The target was a cyclophilin-like domain-containing protein from bacteria; the sequence shown may be one domain of it.

Target sequence: MGCAPHSTEPNPAESTENIAAMPAPAPQNSREDTANQISIRAGETVFTATLADNSSAQALKDLLRAGPLTVDLHDYNNMEKVGTLGTTLPENDERITTGPGDLILYQGNSLCIYYDTNTWDFTRLGKINGVTQAELKQALGEGDISVTLELLIPQ
Starting binder, a minibinder of 86 residues: QNPVFNDPAYQEEMALRGFNFLLGKGREALAEEYPGESDEALDQAVEQPIEELVEIFVKAGMSEEDAERVAAQMRKERKAALKAAQ

Computed backbone of the complex, before any changes:
Amino acid sequence: MGCAPHSTEPNPAESTENIAAMPAPAPQNSREDTANQISIRAGETVFTATLADNSSAQALKDLLRAGPLTVDLHDYNNMEKVGTLGTTLPENDERITTGPGDLILYQGNSLCIYYDTNTWDFTRLGKINGVTQAELKQALGEGDISVTLELLIPQ
Amino acid sequence: QNPVFNDPAYQEEMALRGFNFLLGKGREALAEEYPGESDEALDQAVEQPIEELVEIFVKAGMSEEDAERVAAQMRKERKAALKAAQ
């Protein structure tokens, strides 16, 4: 009856050690962490991105289980790259202020990769890991570019 | 593939989203050029571009009624965004 498992995990290392002894933590971390990771290939550059925890991102993940997805993007106002997914995914619009690397589902049918700040009603799909605006603009270029999304699954 | 780009509601919403970005960039540039300027003065300075964009929309074939509705929504969104940032 105590709050021990909930409020008295004051030394998770000791409790975690017992839990870690039963399951294998290193293989678990590799497999579970990459379950929400995708790669985005743009020309010679490959980014990784972390998918959001919502039904829209899950639908994208389900789409990528069938294989890599190539999206033809064009620049919009030097604000984002945008292109159609070729299908419609569930929407979960919220008021969002974007930043570099934000992956947005727009109107249920379009992928946006954001460079810059815009406040609007968007569905978040995820975010490119550890990228600056300058790095992203350099990799994607000024014009049209095709990107390929793929699940990042350890072999 | 093409039917979504033929949807006038999709195109209108995309234009509003893009104009919201450009107005925000304009306001940032003015704030940098005139540090210490009040939010009210900065808001007033960006109202002129919205009216000019309405003229551009009408020249591009949008009805005057639709262009005024878009402009009213843009003004509302800009004022709400600026107050939320303060």
């Amino acid at each position: 009856m105590g709050c021990a498992p909930h409020s008295t995990e004051p030394n998770p290392a000791e409790s975690t050690e017992n839990i870690a002894a039963m399951p294998a933590p290193a293989p678990q971390n590799s497999r579970e962490d990459t379950a929400n990771q995708i790669s985005i290939r743009a020309g010679e550059t490959v980014f990784t991105a972390t998918l959001a925890d919502n039904s829209s991102a899950q639908a994208l993940k389900d789409l990528l289980r069938a294989g890599p997805l190539t999206v033809d993007l064009h620049d919009y106002n030097n604000m984002e790259k945008v292109g159609t997914l070729g299908t419609t995914l569930p929407e979960n619009d919220e008021r969002i202020t974007t930043g570099p690397g934000d992956l947005i589902l727009y109107q249920g049918n379009s992928l946006c990769i954001y460079y810059d700040t815009n406040t609007w009603d968007f569905t978040r799909l995820g975010k490119i890991n550890g990228v600056t605006q300058a790095e992203l603009k350099q990799a994607l270029g000024e014009g049209d570019i095709s990107v390929t999304l793929e699940l990042l699954i350890p072999q | 593939q093409n039917p979504v780009f033929n949807d006038p509601a999709y195109q209108e919403e995309m234009a509003l989203r893009g104009f919201n970005f450009l107005l925000g960039k304009g306001r940032e540039a003015l704030a940098e050029e005139y540090p210490g300027e009040s939010d009210e003065a900065l808001d007033q300075a960006v109202e002129q571009p919205i009216e000019e964009l309405v003229e551009i929309f009408v020249k591009a074939g949008m009805s005057e009624e639709d262009a005024e509705r878009v402009a009213a929504q843009m003004r509302k969104e800009r004022k709400a965004a600026l107050k939320a940032a303060q």

Every structure and every binding outcome described here was computed, and none was measured.

The variant Y10F/E13D/Q44E changed two positions on the binder's helix 1 and one on its helix 2. In the starting design, binder Tyr10 packed on target Tyr106 and Gln107 and hydrogen-bonded to Ser110. Binder Glu13 packed on Trp120, hydrogen-bonded to Tyr106 and Trp120 through its side chain, and made a further hydrogen bond to Tyr106 through its backbone. Gln44 had no steady target contact. Under Y10F/E13D/Q44E, predicted affinity for the target went up. Phe10 kept the packing but lost the bond to Ser110, while the Asp13 side chain hydrogen-bonded to Tyr106, Gln107 and Trp120. The shorter acid may have suited this polar, aromatic patch, although the three changes were not separated. All three were carried forward, and this design became the template.

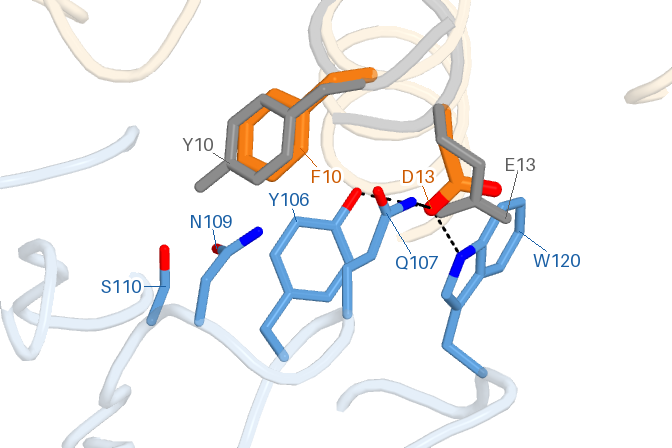
Close-up of Y10F and E13D, with the old side chains in gray, the new ones in orange and target residues Tyr106, Gln107, Asn109, Ser110 and Trp120 in blue. Only one of the repeated predictions is pictured each time, with dashes for its possible hydrogen bonds; the discussion ignores those that don't recur across predictions.

The variant R17W/E77I replaced two charged binder residues. Arg17, on helix 1, formed a salt bridge with target Glu80, hydrogen-bonded to Tyr114, packed on Tyr76, Tyr106, Trp120 and Phe122, and made a backbone hydrogen bond to Asn118. Glu77, on helix 3, formed a salt bridge with Arg95 and packed on Trp120. The takeaway for R17W/E77I was that predicted binding deteriorated badly. The model no longer placed the binder with confidence, so no new contacts could be read. A likely factor was charge, since neither Trp nor Ile can form the salt bridges that were lost. The template was kept.

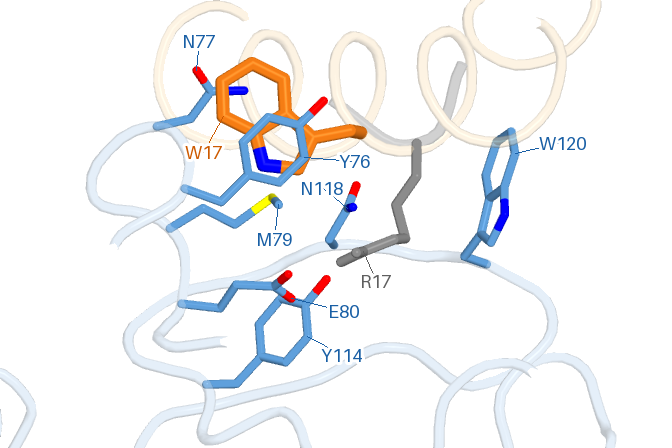
Close-up of R17W laid onto the earlier design's pose, with target residues Tyr76, Asn77, Met79, Glu80, Tyr114, Asn118 and Trp120.

The variant Q1R/M14N/L16F combined a loop change with two on helix 1. Gln1 had no steady contact. Met14 packed on target Tyr76 and Tyr106 and made backbone hydrogen bonds to both, and Leu16 packed on Trp120. The predicted effect of Q1R/M14N/L16F on binding was strongly detrimental. The binding pose became uncertain, leaving no dependable contacts for the new residues. Polar Asn14 was probably a poorer partner than Met for two tyrosine rings, but the bulkier Phe16 could equally have contributed. None of the changes was kept.

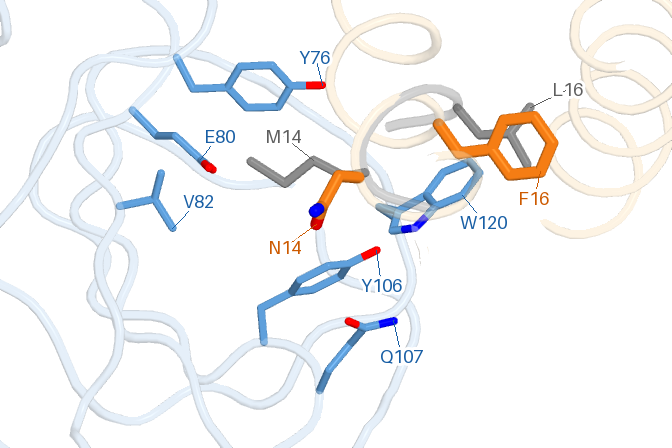
Close-up of M14N and L16F, with target residues Tyr76, Glu80, Val82, Tyr106, Gln107 and Trp120.

The variant F5L/F21G altered a loop residue and a helix 1 residue. Phe5 had no steady target contact. Phe21 packed on target Asn77, Met79, Asp116 and Asn118, and its backbone hydrogen-bonded to Asn118. Under F5L/F21G, predicted affinity for the target went down. Gly21 kept only the backbone bond. Elsewhere, binder Asn2 gained a hydrogen bond to Thr84, the Lys25 side chain gained one to the backbone of Asn78, and Glu77 stopped packing on Trp120. The missing Phe21 ring plausibly cost more than these new bonds returned. The template did not change.

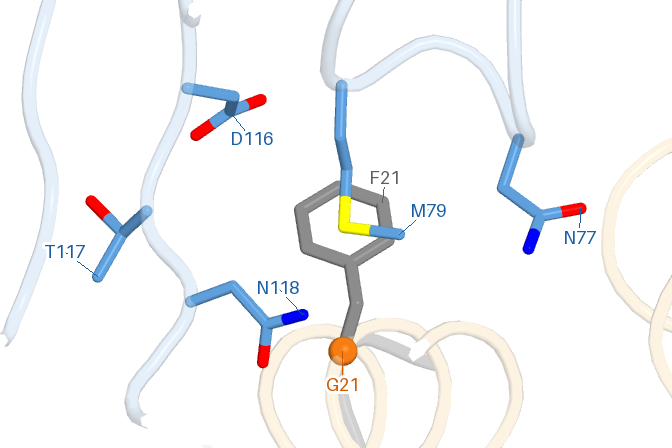
Close-up of F21G, with target residues Asn77, Met79, Asp116, Thr117 and Asn118.

The variant A15V/R17H/E77L again involved Arg17 and Glu77, with their contacts to Glu80, Tyr114 and the aromatic residues, and to Arg95 and Trp120. The third position, Ala15 on helix 1, made only slight contact with target Tyr76. The takeaway for A15V/R17H/E77L was a large predicted loss of binding. The interface could not be modelled reliably. His is shorter than Arg and less dependably charged, so it was probably a weak substitute opposite Glu80, though Leu77 also gave up a charge and the variant did not separate the two. The template remained in place.

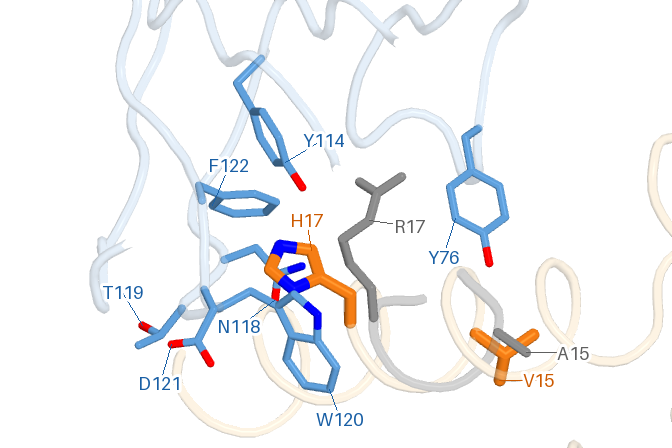
Close-up of A15V and R17H laid onto the earlier design's pose, with target residues Tyr76, Tyr114, Asn118, Thr119, Trp120, Asp121 and Phe122.

The variant V4I/N20R/G36E touched two loops and helix 1. Val4 made light contact with target Asn109 and Ser110. The Asn20 side chain hydrogen-bonded to Asn118 and to the backbone of Thr119, and it packed on Trp120. Gly36 had no steady contact. The predicted effect of V4I/N20R/G36E on binding was detrimental. Ile4 packed on Asn109, and Arg20 kept the bond to the Thr119 backbone while packing on Thr119 and Trp120. However, the bond to Asn118 was gone, as was the Phe21 backbone bond to the same residue. Arg20 also sat near target Arg95, where like charges would be expected to repel. The changes were dropped.

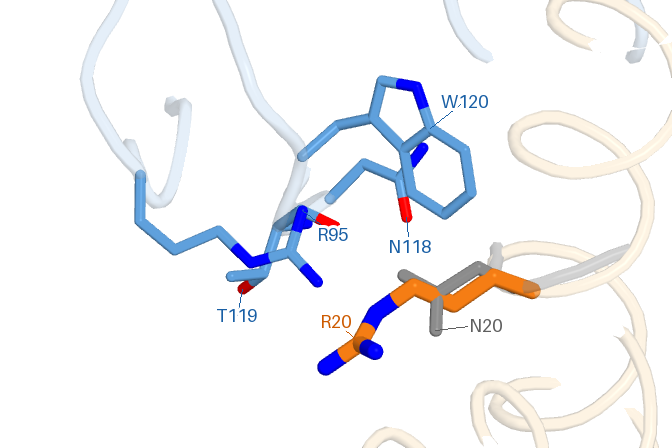
Close-up of N20R, with target residues Arg95, Asn118, Thr119 and Trp120.

The variant D13E/A15W/E77N restored the original Glu at position 13 and changed two more residues. Asp13 hydrogen-bonded to target Tyr106, Gln107 and Trp120, Ala15 lightly touched Tyr76, and Glu77 bridged to Arg95 and packed on Trp120. Under D13E/A15W/E77N, predicted affinity for the target went down. Glu13 kept a side-chain hydrogen bond to Trp120 and bonded to Tyr106 through its backbone. Trp15 made no more than slight contact with Tyr76, and Asn77 still packed on Trp120 without the salt bridge. Neutral Asn cannot replace that charge pairing, which may explain part of the loss. The template stayed as it was.

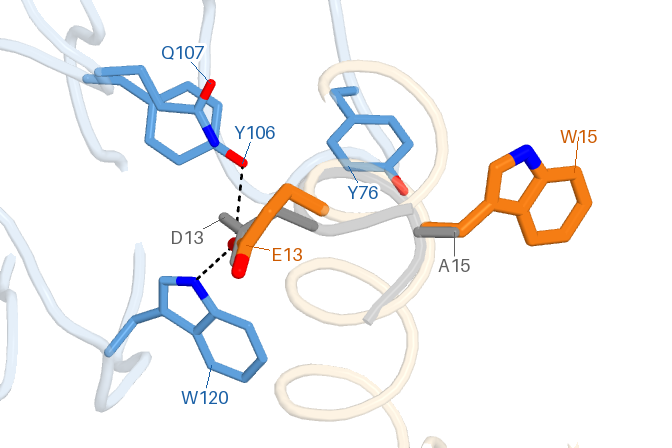
Close-up of D13E and A15W, with target residues Tyr76, Tyr106, Gln107 and Trp120.

The variant N20R made a single change on helix 1, at the residue whose side chain hydrogen-bonded to target Asn118 and the Thr119 backbone and packed on Trp120. The takeaway for N20R was that predicted binding deteriorated. Arg20 retained the Thr119 backbone bond and packed on Thr119 and Trp120, but it lost Asn118 and lay close to Arg95. Phe21 again lost its backbone bond to Asn118. Like-charge repulsion is a reasonable explanation. Because N20R stood alone here, it was enough by itself to weaken the predicted binding in this template, which was retained.

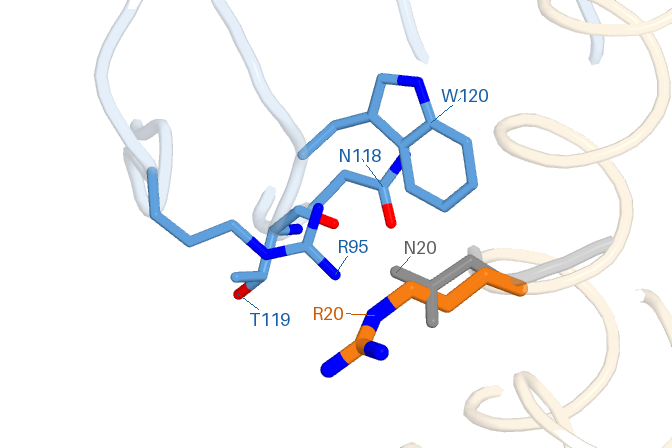
Close-up of N20R as a single change, with target residues Arg95, Asn118, Thr119 and Trp120.

The variant D13K/L16N changed two helix 1 residues. Asp13 hydrogen-bonded to target Tyr106, Gln107 and Trp120 and packed on the two aromatic residues, and Leu16 packed on Trp120. The predicted effect of D13K/L16N on binding was severely detrimental. No trustworthy placement of the binder emerged. Lys13 reversed a charge, while Asn16 put a polar group where a greasy one had met Trp120. Either could have been responsible, and the variant did not distinguish them. Neither change was adopted.

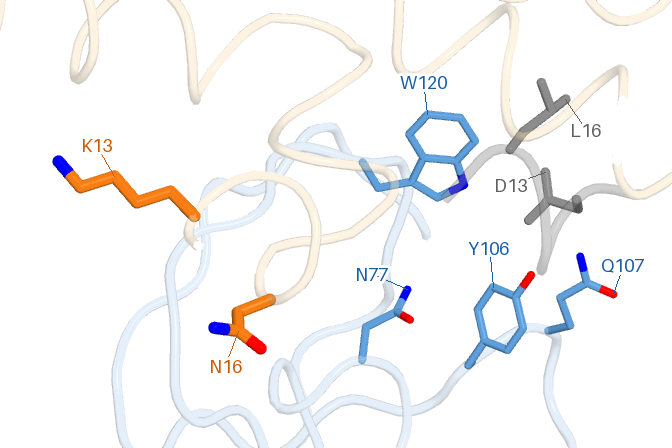
Close-up of D13K and L16N laid onto the earlier design's pose, with target residues Asn77, Tyr106, Gln107 and Trp120.

The variant F5L/R17E paired the loop residue Phe5, which had no steady contact, with Arg17, the partner of target Glu80 and Tyr114. Under F5L/R17E, predicted affinity for the target fell sharply. The modelled complex lost its confident arrangement. Glu17 would have placed a negative charge opposite the negative Glu80, a likely source of repulsion in place of attraction. The design without these changes remained the template.

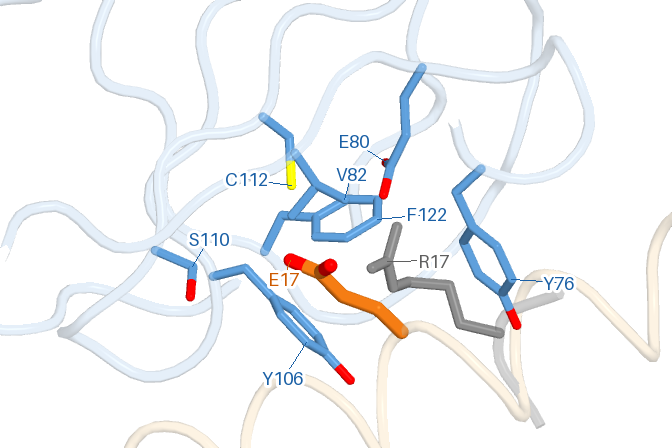
Close-up of R17E laid onto the earlier design's pose, with target residues Tyr76, Glu80, Val82, Tyr106, Ser110, Cys112 and Phe122.

The variant R17I/N20H/E77M changed three interface residues at once: Arg17, bridged to target Glu80; Asn20, bonded to Asn118 and the Thr119 backbone; and Glu77, bridged to Arg95. The takeaway for R17I/N20H/E77M was a steep predicted drop in binding. The pose was too uncertain for contacts to be assigned. Ile17 and Met77 are both uncharged, so the loss of two salt bridges probably mattered, with the share of His20 unknown. All three changes were set aside.

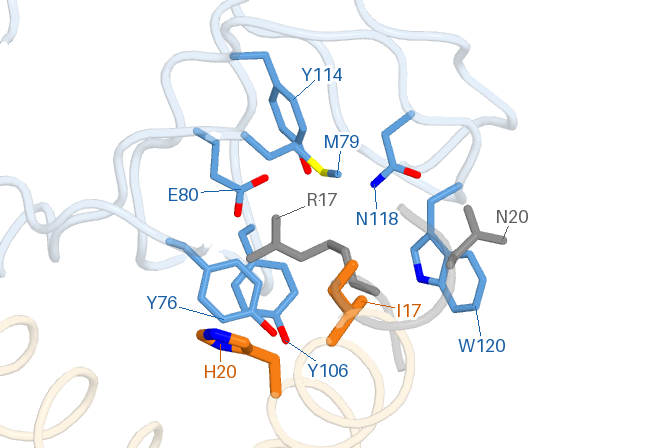
Close-up of R17I and N20H, with target residues Tyr76, Met79, Glu80, Tyr106, Tyr114, Asn118 and Trp120.

The variant F10S/G18W/N20L was confined to helix 1. Phe10 packed on target Tyr106 and Gln107, Gly18 lightly touched Tyr76 and Asn77, and Asn20 held its hydrogen bonds to Asn118 and the Thr119 backbone. The predicted effect of F10S/G18W/N20L on binding was highly detrimental. The binder had no well-defined position on the target. Trp18 is far larger than the Gly it replaced beside Tyr76 and Asn77, so crowding was plausible, but Ser10 and Leu20 also removed existing interactions. The template carried on unaltered.

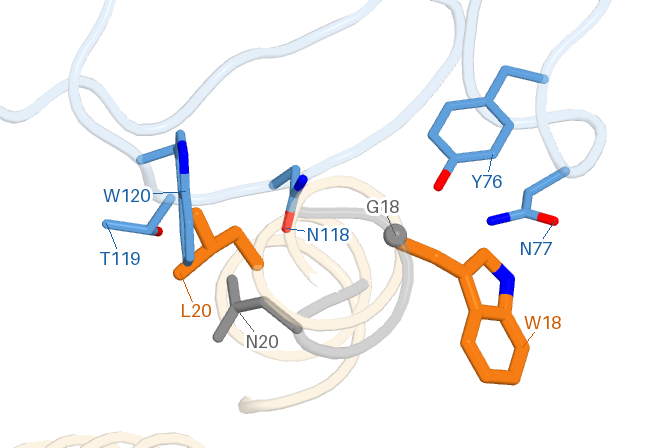
Close-up of G18W and N20L laid onto the earlier design's pose, with target residues Tyr76, Asn77, Asn118, Thr119 and Trp120.

The variant F5A/F21E/L22T changed Phe5, which had no steady contact; Phe21, which packed on target Asn77, Met79, Asp116 and Asn118; and Leu22, which grazed Asn77. Under F5A/F21E/L22T, predicted affinity for the target dropped heavily. The computed pose was not dependable. Glu21 would have brought negative charge toward Asp116 and removed an aromatic ring, a likely though unisolated cause. The changes went no further.

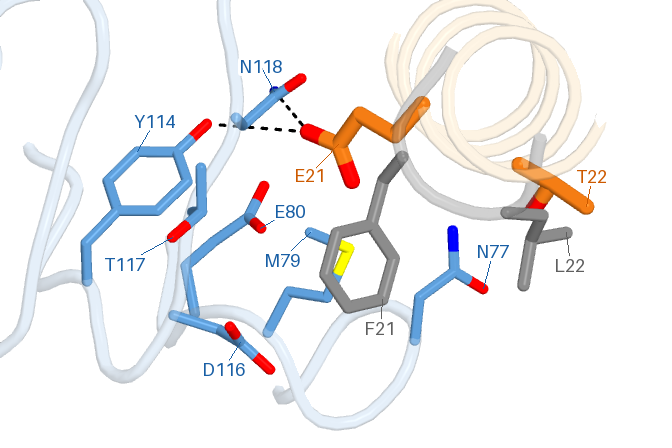
Close-up of F21E and L22T, with target residues Asn77, Met79, Glu80, Tyr114, Asp116, Thr117 and Asn118.

The variant F10Y/M14P/E77N returned position 10 to its original Tyr. Phe10 packed on target Tyr106 and Gln107, Met14 packed on Tyr76 and Tyr106 with backbone hydrogen bonds to both, and Glu77 bridged to Arg95. The takeaway for F10Y/M14P/E77N was that predicted binding deteriorated greatly. The contacts could not be resolved. Proline commonly disrupts helices when placed within them, so Pro14 was a strong suspect, although the other two changes were not ruled out. The template was unchanged.

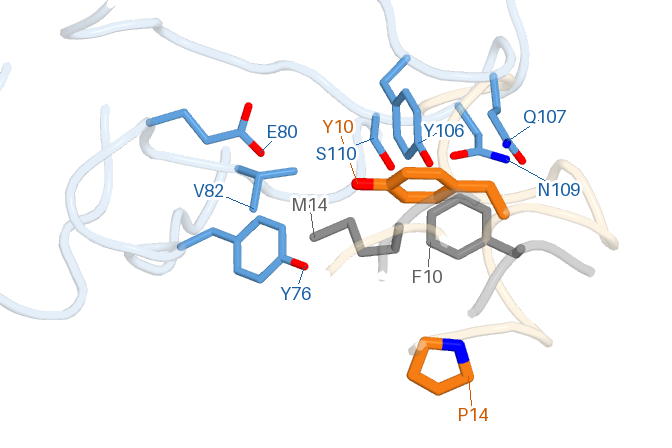
Close-up of F10Y and M14P laid onto the earlier design's pose, with target residues Tyr76, Glu80, Val82, Tyr106, Gln107, Asn109 and Ser110.

The variant D13E/L16E placed Glu at two helix 1 positions. Asp13 hydrogen-bonded to target Tyr106, Gln107 and Trp120, and Leu16 packed on Trp120. The predicted effect of D13E/L16E on binding was detrimental by a wide margin. The model gave no firm pose. Charged Glu16 was probably a poor replacement for greasy Leu against Trp120, particularly as D13E had appeared in a milder loss alongside other changes. The template was left alone.

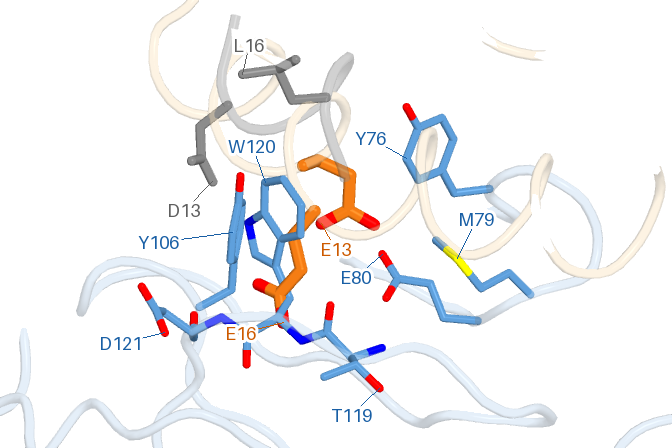
Close-up of D13E and L16E laid onto the earlier design's pose, with target residues Tyr76, Met79, Glu80, Tyr106, Thr119, Trp120 and Asp121.

The variant M62F made one change in a binder loop, at a residue with no steady target contact. Under M62F, predicted affinity for the target went up. Phe62 did not touch the target either. The Gly18 backbone gained a hydrogen bond to Asn77, while Glu77 lost both its salt bridge with Arg95 and its packing on Trp120. These contacts do not explain the gain; an effect within the binder itself is possible but was not shown. M62F was carried forward into a new template.

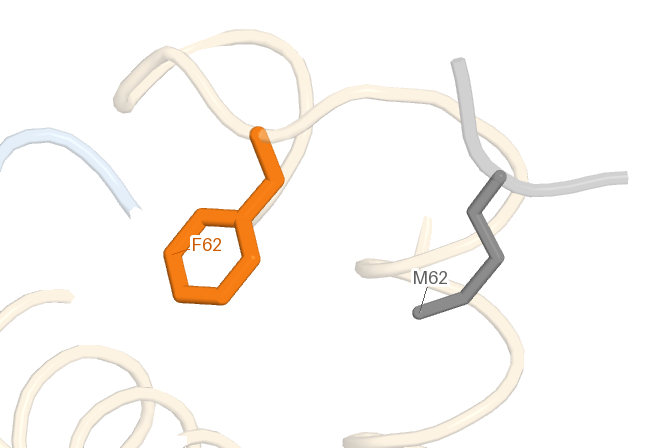
Close-up of M62F, with the old binder laid onto the new pose and no target residue close enough to be drawn.

The variant N20R/M74Y brought Arg20 into this template together with a change on helix 3. Asn20 hydrogen-bonded to target Asn118 and the Thr119 backbone and packed on Trp120, whereas Met74 had no steady contact. The takeaway for N20R/M74Y was that predicted binding improved. Arg20 hydrogen-bonded to Thr119 and packed on Thr119 and Trp120, still near Arg95. Tyr74 did not touch the target, but Val70 gained packing on Trp120 and Glu77 regained its salt bridge with Arg95, while Gly18 lost its backbone bond to Asn77. The recovered charge pair may have helped. N20R alone had weakened the earlier template, so its value appeared to depend on context; whether M62F, M74Y or both made the difference was not isolated. Both changes were kept.

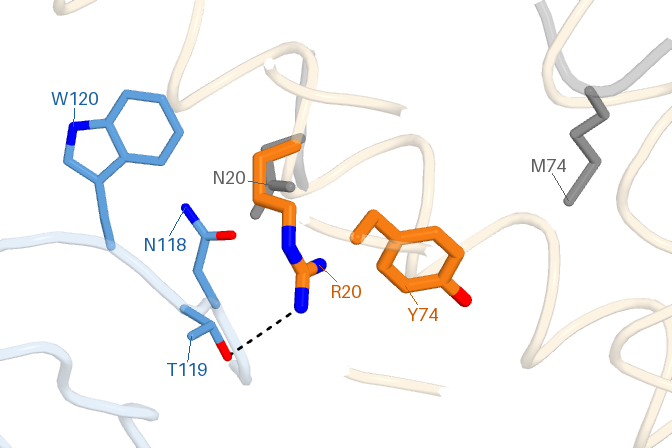
Close-up of N20R and M74Y, with target residues Asn118, Thr119 and Trp120.

This last variant was the best design overall, predicted to bind far better than the starting one. It carried Y10F, E13D, N20R, Q44E, M62F and M74Y.

Final binder sequence: QNPVFNDPAFQEDMALRGFRFLLGKGREALAEEYPGESDEALDEAVEQPIEELVEIFVKAGFSEEDAERVAAQYRKERKAALKAAQ

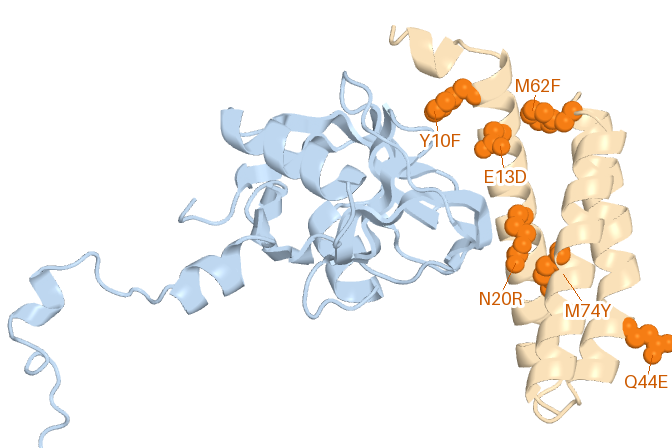
The whole final complex, with the target in pale blue, the binder in pale orange and the side chains that differ from the start as orange spheres.

Taken together, the predictions favored a binder whose helix 1 carries most of the interface. Position 17 called for Arg, to pair with target Glu80 and reach Tyr114; Trp, His, Glu and Ile all accompanied large losses, though always beside other changes. Position 16 favored greasy Leu against Trp120, and position 14 favored Met near Tyr76, with polar residues and proline best avoided. Position 21 favored Phe over Gly or Glu. At position 13 a short acid, Asp, looked best, and Lys looked unsuitable. An aromatic residue suited position 10, with Phe present in the best design. Small residues at positions 15 and 18 appeared the safer choice.

Other lessons were less firm. A negative charge at position 77 could pair with Arg95, yet M62F was predicted to help even as that contact disappeared. Arg20 was unfavorable alone but acceptable in the final context, so a positive charge near Arg95 deserves caution. Finally, changes away from the target, such as M62F, may matter for reasons the contacts do not reveal.